The target is a DUF3562 domain-containing protein from Mycobacteriaceae.

Target sequence: MPPRAGISEQTRIAEIERRLMEQFPGISIEVLDAAVREHHSRFQASPIRDFIPLLVEKRVRQELAEASLSHPVA

Starting antibody Fv, numbered sequentially along each chain: VH: QVQLVQSGAEVKKPGSSVKVSCKASGYNGTLGEYSWVRQAPGQGLEYLGYIDPYDGETNYNEKFKGRVTITADKSTSTAYMELSSLRSEDTAVYYCARDLYLVFLNIYEYVWGQGTMVTVSS VL: DVVMTQSPLSLPVTLGQPASISCRSSQSLVSDYGLTYLNWFQQRPGQSPRRLIYKVSNRDSGVPDRFSGSGSGTDFTLKISRVEAEDVGVYYCMQDLSLPRTFGQGTKLEIK

This is the structural model for those sequences.
């Protein structure tokens, strides 16, 4: 049985972070990593994990969308 | 400033249901869970559950055995908590709270409503 | 459920003196990323709770710097360096990692 945040889940999260950096080139790498970690950590107790990477991406994208009103376009 | 305003006090009979509302103002986005917490007279805080209004994820404290339902209406920035099959021991102040964790804006706020007294008596 | 145990439950303090409140959890509050989800709340008489500290040691906006939090894993402490009259109330720790989220029993701080 794989661990709750197995290698595949971790790889999918890493791919999401890389893709977001490409799509939002003006954001801080450190802040994006913090946001991904926070949203992912909030699912730590979830027993059903198949959609967790998708949910993390959606929440991070929503946060980015709200924050872009405060960031100048580069 | 973010504020949470709850519906008014209620007096209920055993066996009935109550639905408390919690309207957010000052931030109308979908980020940040709505949590419900209660406090019986002279007692500590007891967590009931939450809803994430963005994706509708909920979780309920099993102590209430399915008597609690938490919902949210994104269009009105309002969360609701319904407690069914009321008993006298459900007499308490019911609070909503919202955890605003906006990493890209560096905003970390935990906002509480004013509380709603629910009295269950024959 | 994660049990949060506070000590002491009643804390009489002389104005201007320090106060310390302990909170222990029945299991680790550390996430897979090393984030620790322990919060402290203050409830003044007749008021809604107010968060003082999140993630062990981060003060919320507007919280005086005489409040500090520390600890790791399962053992946590809230300290008030110099107690003021406005600090009267009940203090709760809360874990925010495991479901359901759970509070400690509360510590009632009083001026003696």
């Amino acid at each position: 049985m794989p661990p709750r945040a197995g290698i595949s889940e971790q790889t999918r999260i890493a791919e999401i972070e890389r893709r977001l950096m490409e799509q939002f080139p003006g954001i801080s790498i450190e802040v994006l990593d913090a946001a991904v970690r926070e949203h992912h950590s909030r699912f730590q107790a979830s027993p059903i994990r198949d959609f967790i990477p998708l949910l993390v991406e959606k929440r991070v994208r929503q946060e980015l969308a709200e924050a872009s009103l405060s960031h100048p376009v580069a | 400033q973010v504020q949470l305003v709850q519906s008014g006090a209620e007096v209920k009979k055993p066996g009935s249901s109550v639905k408390v509302s919690c309207k957010a103002s000052g931030y109308n986005g979908t980020l940040g869970e709505y949590s419900w917490v209660r406090q019986a007279p002279g007692q500590g805080l007891e967590y009931l559950g939450y809803i994430d209004p963005y994706d509708g994820e909920t979780n309920y404290n099993e102590k209430f055995k399915g008597r609690v339902t938490i919902t949210a209406d994104k269009s009105t920035s309002t969360a609701y908590m319904e407690l069914s099959s009321l008993r006298s021991e459900d007499t308490a102040v019911y609070y909503c709270a919202r955890d605003l964790y906006l990493v890209f804006l560096n905003i970390y706020e935990y906002v509480w409503g004013q509380g709603t007294m629910v009295t269950v008596s024959s | 459920d994660v049990v949060m145990t506070q000590s002491p439950l009643s804390l009489p303090v002389t104005l201007g003196q320090p106060a310390s409140i302990s909170c222990r959890s029945s299991q680790s509050l550390v996430s897979d990323y090393g984030l620790t989800y322990l919060n402290w709340f203050q409830q003044r008489p007749g008021q809604s709770p107010r968060r003082l500290i999140y993630k062990v040691s981060n003060r919320d906006s507007g919280v005086p710097d005489r409040f500090s939090g520390s600890g790791s894993g399962t053992d946590f402490t809230l300290k008030i360096s110099r107690v003021e009259a406005e600090d009267v109330g009940v203090y709760y720790c809360m874990q925010d990692l495991s479901l359901p989220r759970t509070f400690g029993q509360g510590t009632k701080l009083e001026i003696k």

All structures described here, and every gain, loss or tie in binding, were computed rather than measured.

## Candidate 1: VH 31 and 55

With L to S at VH position 31 and D to W at VH 55, predicted binding held steady. S31 traded packing against target Q62 and E63 for hydrogen bonds to E66. W55 gave up a salt bridge to target R59 and rested against K58. Gains and losses may have cancelled, and the starting design remained the current lead.

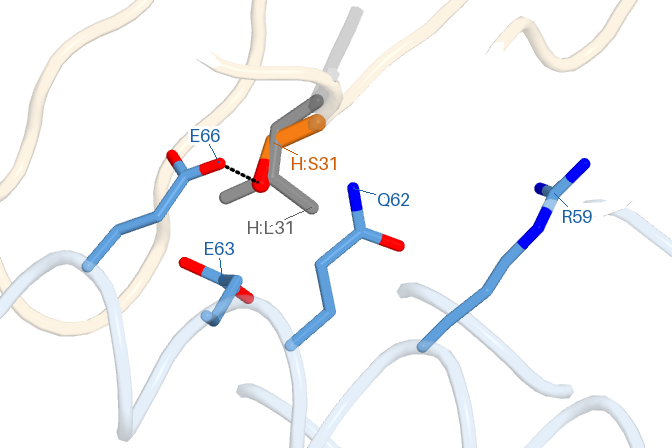
L to S at VH 31 (old side chain gray, new orange), with target R59, Q62, E63 and E66 in blue. Each close-up shows one of several predicted models, with close polar atoms joined by dashes; the text goes by what most predictions agree on, which may be fewer bonds.

## Candidate 2: VH 55 and VL 31

The model suggested that D to F at VH 55 and S to Y at VL 31 left affinity about where it was. Both exchanged polar bonds for packing: F55 lay against target L55 and R59 without the salt bridge, while Y31 met target Q44 instead of hydrogen-bonding to S41. Neither was kept.

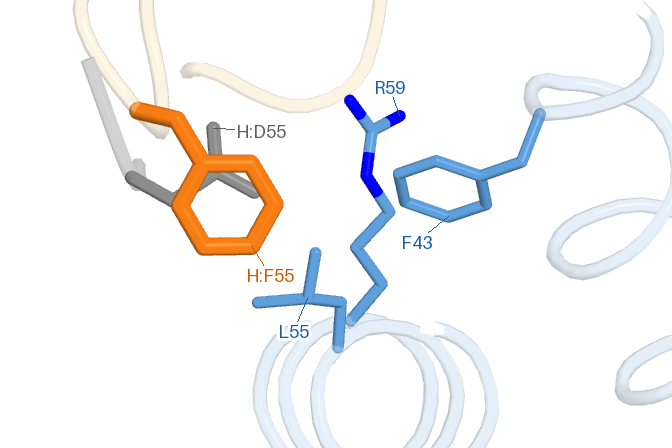
D to F at VH 55, with target F43, L55 and R59.

## Candidate 3: VH 30 and 103

For T to N at VH 30 and V to L at VH 103, the model expected binding to hold. Position 30 only grazed the target either way. Like valine, L103 sat against target A34 and A35 with its backbone bonded to E63, so the extra carbon apparently added little. The current lead stood.

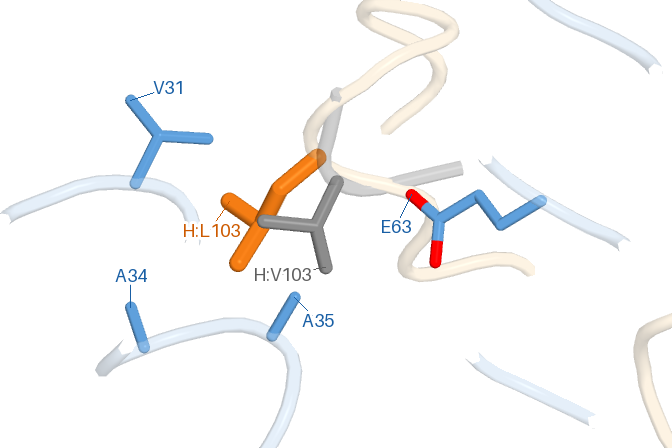
V to L at VH 103, with target V31, A34, A35 and E63.

## Candidate 4: VH 102 and VL 33

With L to D at VH 102 and Y to H at VL 33, predicted binding dropped, and both were discarded. H33 preserved tyrosine's contacts with target R37 and H40. D102, however, put a negative charge beside target E63, and VH F104 lost its backbone hydrogen bond to that glutamate. Repulsion is a plausible cause, though it was not isolated.

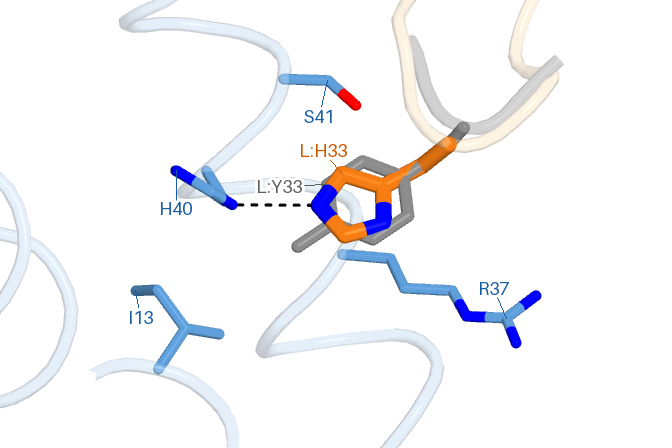
Y to H at VL 33, with target I13, R37, H40 and S41.

## Candidate 5: VH 104 and 105

The model suggested that F to N at VH 104 and L to Y at VH 105 left affinity far lower. F104 had covered a largely hydrophobic target patch including I27, V31, L32, A35 and L64. Of these, asparagine reached only V31, though it added a hydrogen bond to E63. Y105 stayed against target A67. Uncovering the patch probably sank this pair.

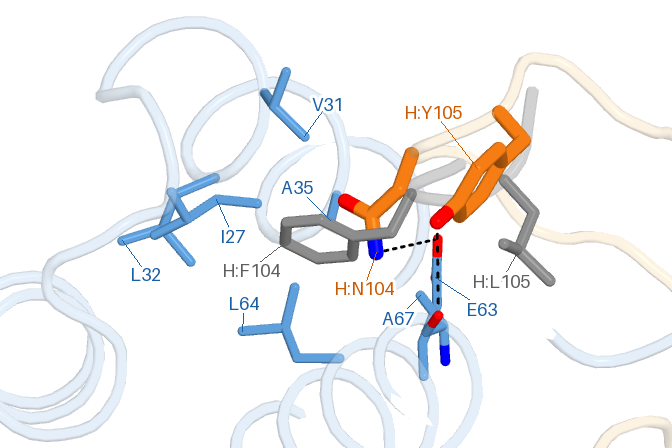
F to N at VH 104 and L to Y at VH 105, with target I27, V31, L32, A35, E63, L64 and A67.

## Candidate 6: VL 32 and 99

For D to Y at VL 32 and L to I at VL 99, the model expected binding to rise. Y32 retained its backbone hydrogen bond to target Q44, while its ring reached P3, R4 and A5 and it formed a hydrogen bond to R49. I99 touched target A45 as leucine had, making tyrosine's reach the likelier explanation. This became the current lead.

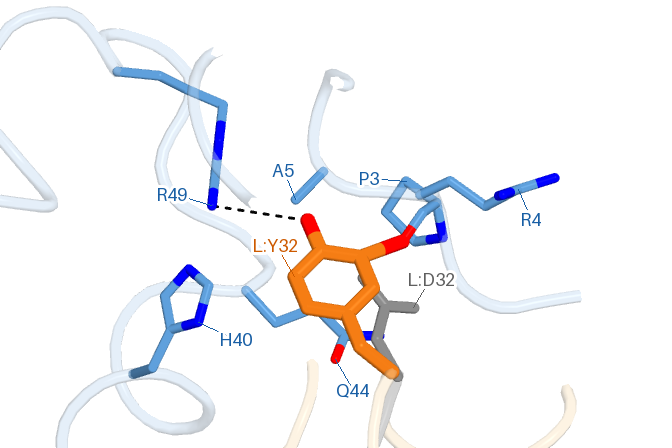
D to Y at VL 32, with target P3, R4, A5, H40, Q44 and R49.

## Candidate 7: VH 99 and VL 37

After D to W at VH 99 and Y to N at VL 37, modelled binding stayed level. D99's salt bridge to target R42 vanished, as did Y37's contacts with target E38 and S41, and neither replacement found a lasting partner. The contacts do not explain why this cost so little. The pair was not adopted.

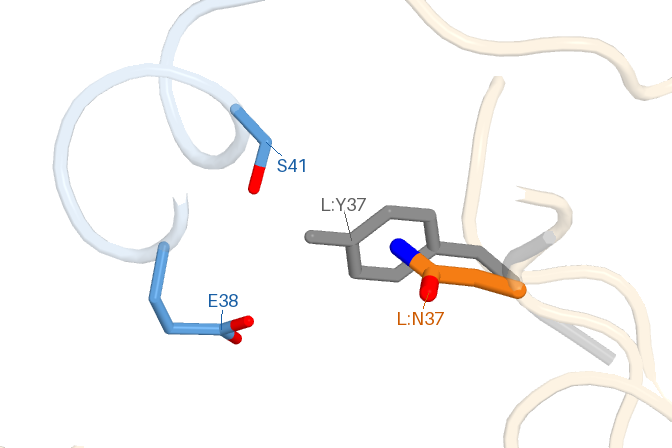
Y to N at VL 37, with target E38 and S41.

## Candidate 8: VH 102 and VL 33

According to the model, L to R at VH 102 and Y to N at VL 33 left affinity far below the current lead's. Leucine had packed against target E63, but arginine merely brushed it, forming no salt bridge despite the opposite charge. N33 still engaged target R37 and H40, while VL S31 lost its hydrogen bond to target S41. Losing the leucine, the aromatic ring or both may have mattered.

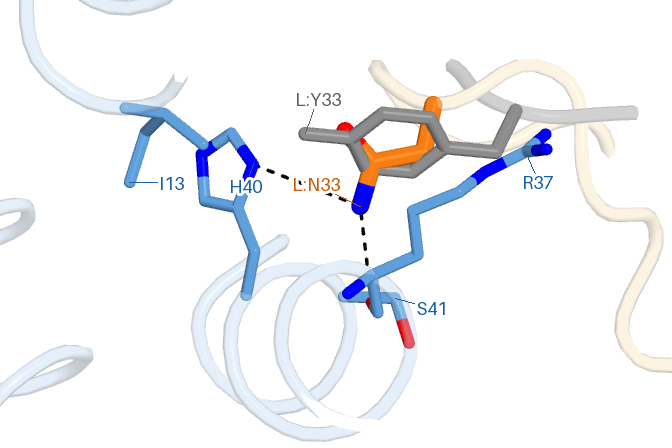
Y to N at VL 33, with target I13, R37, H40 and S41.

## Candidate 9: VH 54 and 59

For Y to M at VH 54 and N to D at VH 59, the model expected little change. Methionine lay along target K58, R59 and Q62 as tyrosine had, suggesting that this surface did not require a ring. VH 59 made no consistent contact in either form. Neither substitution was retained.

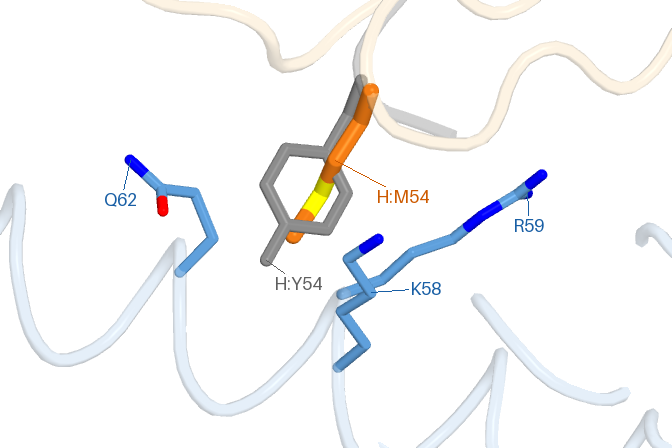
Y to M at VH 54, with target K58, R59 and Q62.

## Candidate 10: VH 31 and VL 32

With L to Y at VH 31 and Y to S at VL 32, predicted binding fell below the current lead's. Y31 kept target Q62 and E63 but exchanged R59 for E66. S32 retained only the backbone hydrogen bond to target Q44, again suggesting that a large side chain there was useful.

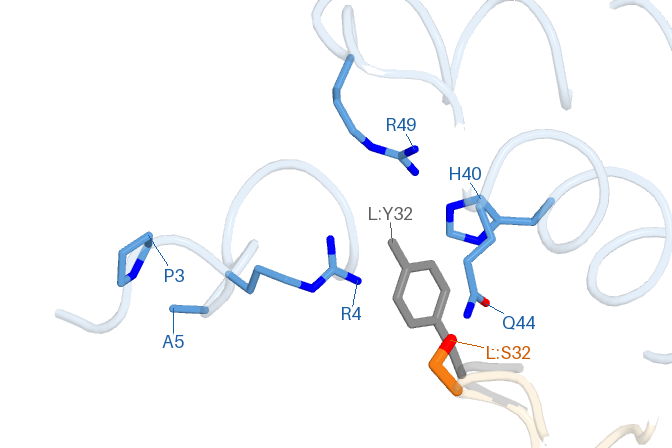
Y to S at VL 32, with target P3, R4, A5, H40, Q44 and R49.

## Candidate 11: VH 103 and VL 30

The model suggested that V to F at VH 103 and V to L at VL 30 left affinity much lower, and the pair was dropped. VL 30 remained peripheral. F103 kept target A35 but shifted from A34 to E38, where VL Y37 lost its packing. A site that accepted valine and leucine may have been too tight for a ring.

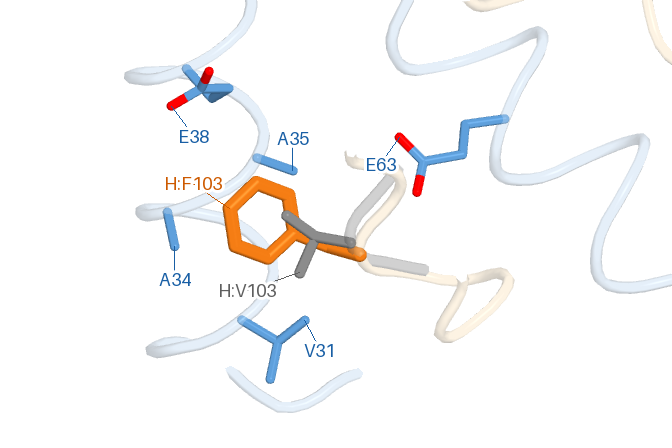
V to F at VH 103, with target V31, A34, A35, E38 and E63.

## Candidate 12: VH 99 and 105

For D to E at VH 99 and L to R at VH 105, the model expected binding to fall. E99 preserved the salt bridge to target R42. L105 had spanned target E63, E66 and A67, whereas arginine met only A67, so reduced packing is the likelier cause. The current lead was unchanged.

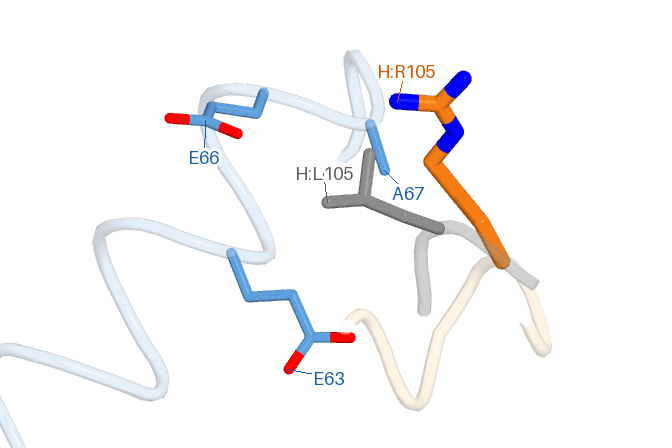
L to R at VH 105, with target E63, E66 and A67.

## Candidate 13: VH 55 and VL 32

After D to L at VH 55 and Y to W at VL 32, computed binding held steady. The leucine lost the salt bridge but packed along target L55, K58 and R59. W32 covered target P2, H40, Q44 and R49, so another large aromatic seemed able to stand in for tyrosine. Neither was carried forward.

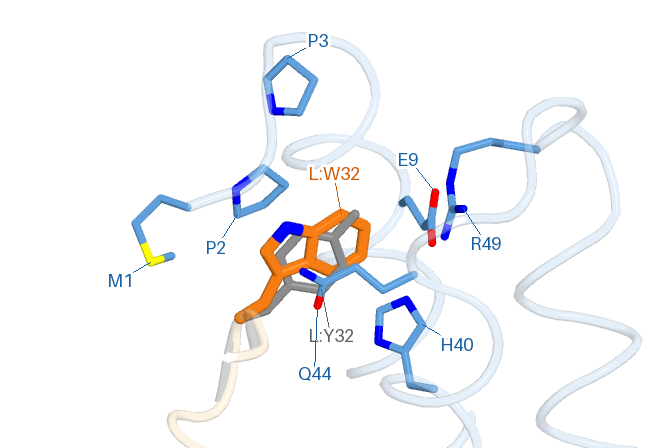
Y to W at VL 32, with target M1, P2, P3, E9, H40, Q44 and R49.

## Candidate 14: VH 54 and VL 98

The model suggested that Y to F at VH 54 and S to Q at VL 98 left affinity higher than before. F54 shed a hydroxyl and still lay against target K58, R59 and Q62. Q98 skimmed target A45, as serine had, and also P2. Such similar contacts offer no clear explanation, but both substitutions entered the current lead.

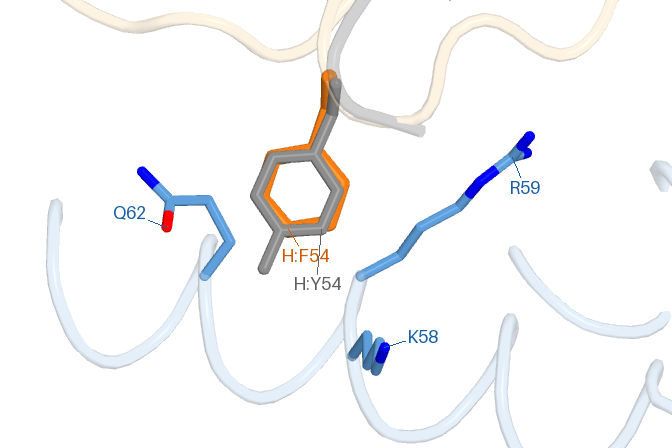
Y to F at VH 54, with target K58, R59 and Q62.

## Candidate 15: VH 101 and 104

For Y to F at VH 101 and F to V at VH 104, the model expected binding to hold. F101 extended its packing from target E38 to H39 and R42. V104 lost target I27, L32 and A35 but, unlike asparagine, kept a nonpolar side chain against V31 and L64. The pair was set aside.

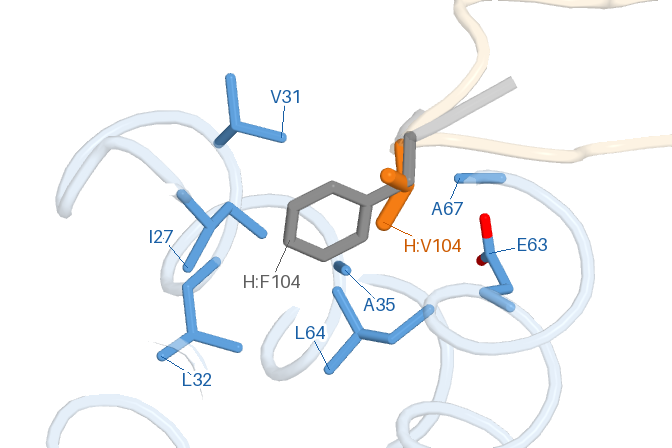
F to V at VH 104, with target I27, V31, L32, A35, E63, L64 and A67.

## Candidate 16: VH 52 and 104

With D to S at VH 52 and F to V at VH 104, predicted binding rose. S52 surrendered a salt bridge to target R59, which still paired with VH D55. V104 again met target V31, E63 and L64, and VH Y101 gained packing against target H39 and R42. Comparison with candidate 15 hints that S52, or retaining Y101, mattered, though the contacts do not show why. This became the current lead.

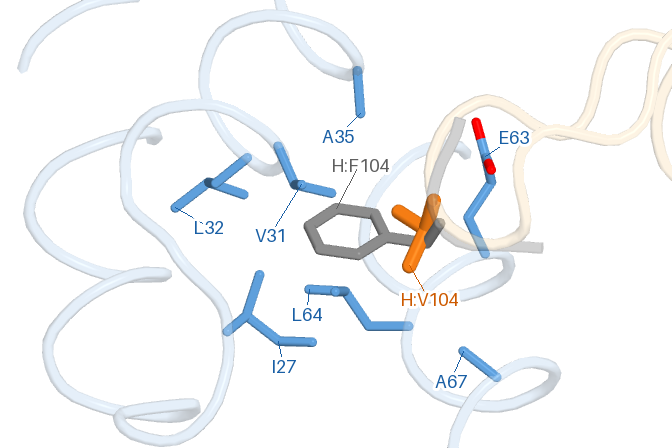
F to V at VH 104, beside target I27, V31, L32, A35, E63, L64 and A67.

## Candidate 17: VH 33 and 55

The model suggested that E to Q at VH 33 and D to Y at VH 55 left affinity lower. Q33 lost a glancing contact with target R42. Y55 replaced the salt bridge with packing along target K58, R59 and Q62, while VH E57 paired with R59 instead. Losing D55 had been tolerated earlier, so removing more acids with VH D52 already gone may have been the problem. Neither was kept.

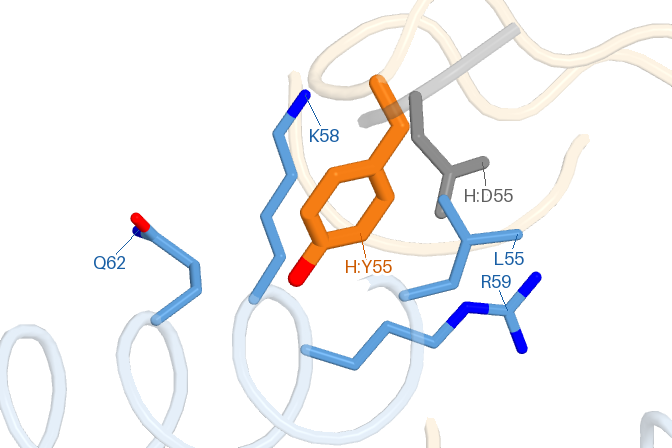
D to Y at VH 55, with target L55, K58, R59 and Q62.

## What the predictions favor

Candidate 16 was the best overall, with predicted binding far above the start. It carried S52, F54 and V104 in VH, and Y32, Q98 and I99 in VL.

Final sequence: VH: QVQLVQSGAEVKKPGSSVKVSCKASGYNGTLGEYSWVRQAPGQGLEYLGYISPFDGETNYNEKFKGRVTITADKSTSTAYMELSSLRSEDTAVYYCARDLYLVVLNIYEYVWGQGTMVTVSS VL: DVVMTQSPLSLPVTLGQPASISCRSSQSLVSYYGLTYLNWFQQRPGQSPRRLIYKVSNRDSGVPDRFSGSGSGTDFTLKISRVEAEDVGVYYCMQDLQIPRTFGQGTKLEIK

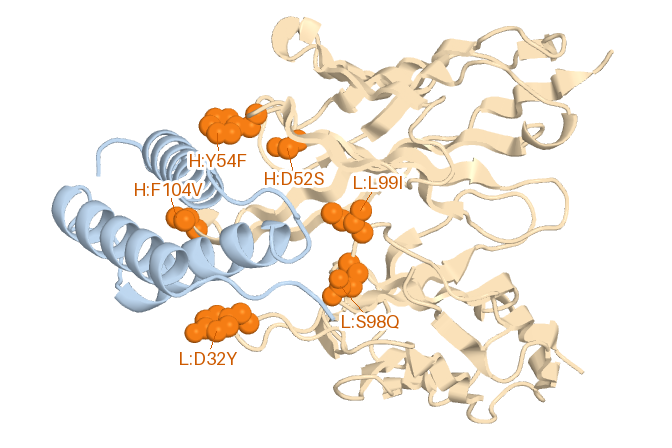
The final complex, with the target pale blue, the binder pale orange and side chains that differ from the start as orange spheres.

Substitutions came in pairs, so preferences at single positions are inferences. The predictions favor a hydrophobic stretch at VH 102 to 105, anchored by backbone hydrogen bonds to target E63. That means leucine at 102 and 105, valine or leucine at 103 against target A34 and A35, and valine or phenylalanine at 104 against target V31 and L64.

They also favor a large aromatic at VL 32 near target Q44, although its other partners varied and it finally met Q10. Tyrosine suits VL 33 beside target R37 and H40, and phenylalanine suits VH 54 along target K58, R59 and Q62. Individual salt bridges often looked dispensable, but some negative charge near target R59 seems worth keeping.

The predictions argue against charges at VH 102, a ring at VH 103, a small polar residue at VH 104, arginine at VH 105, and small side chains at VL 32 or 33.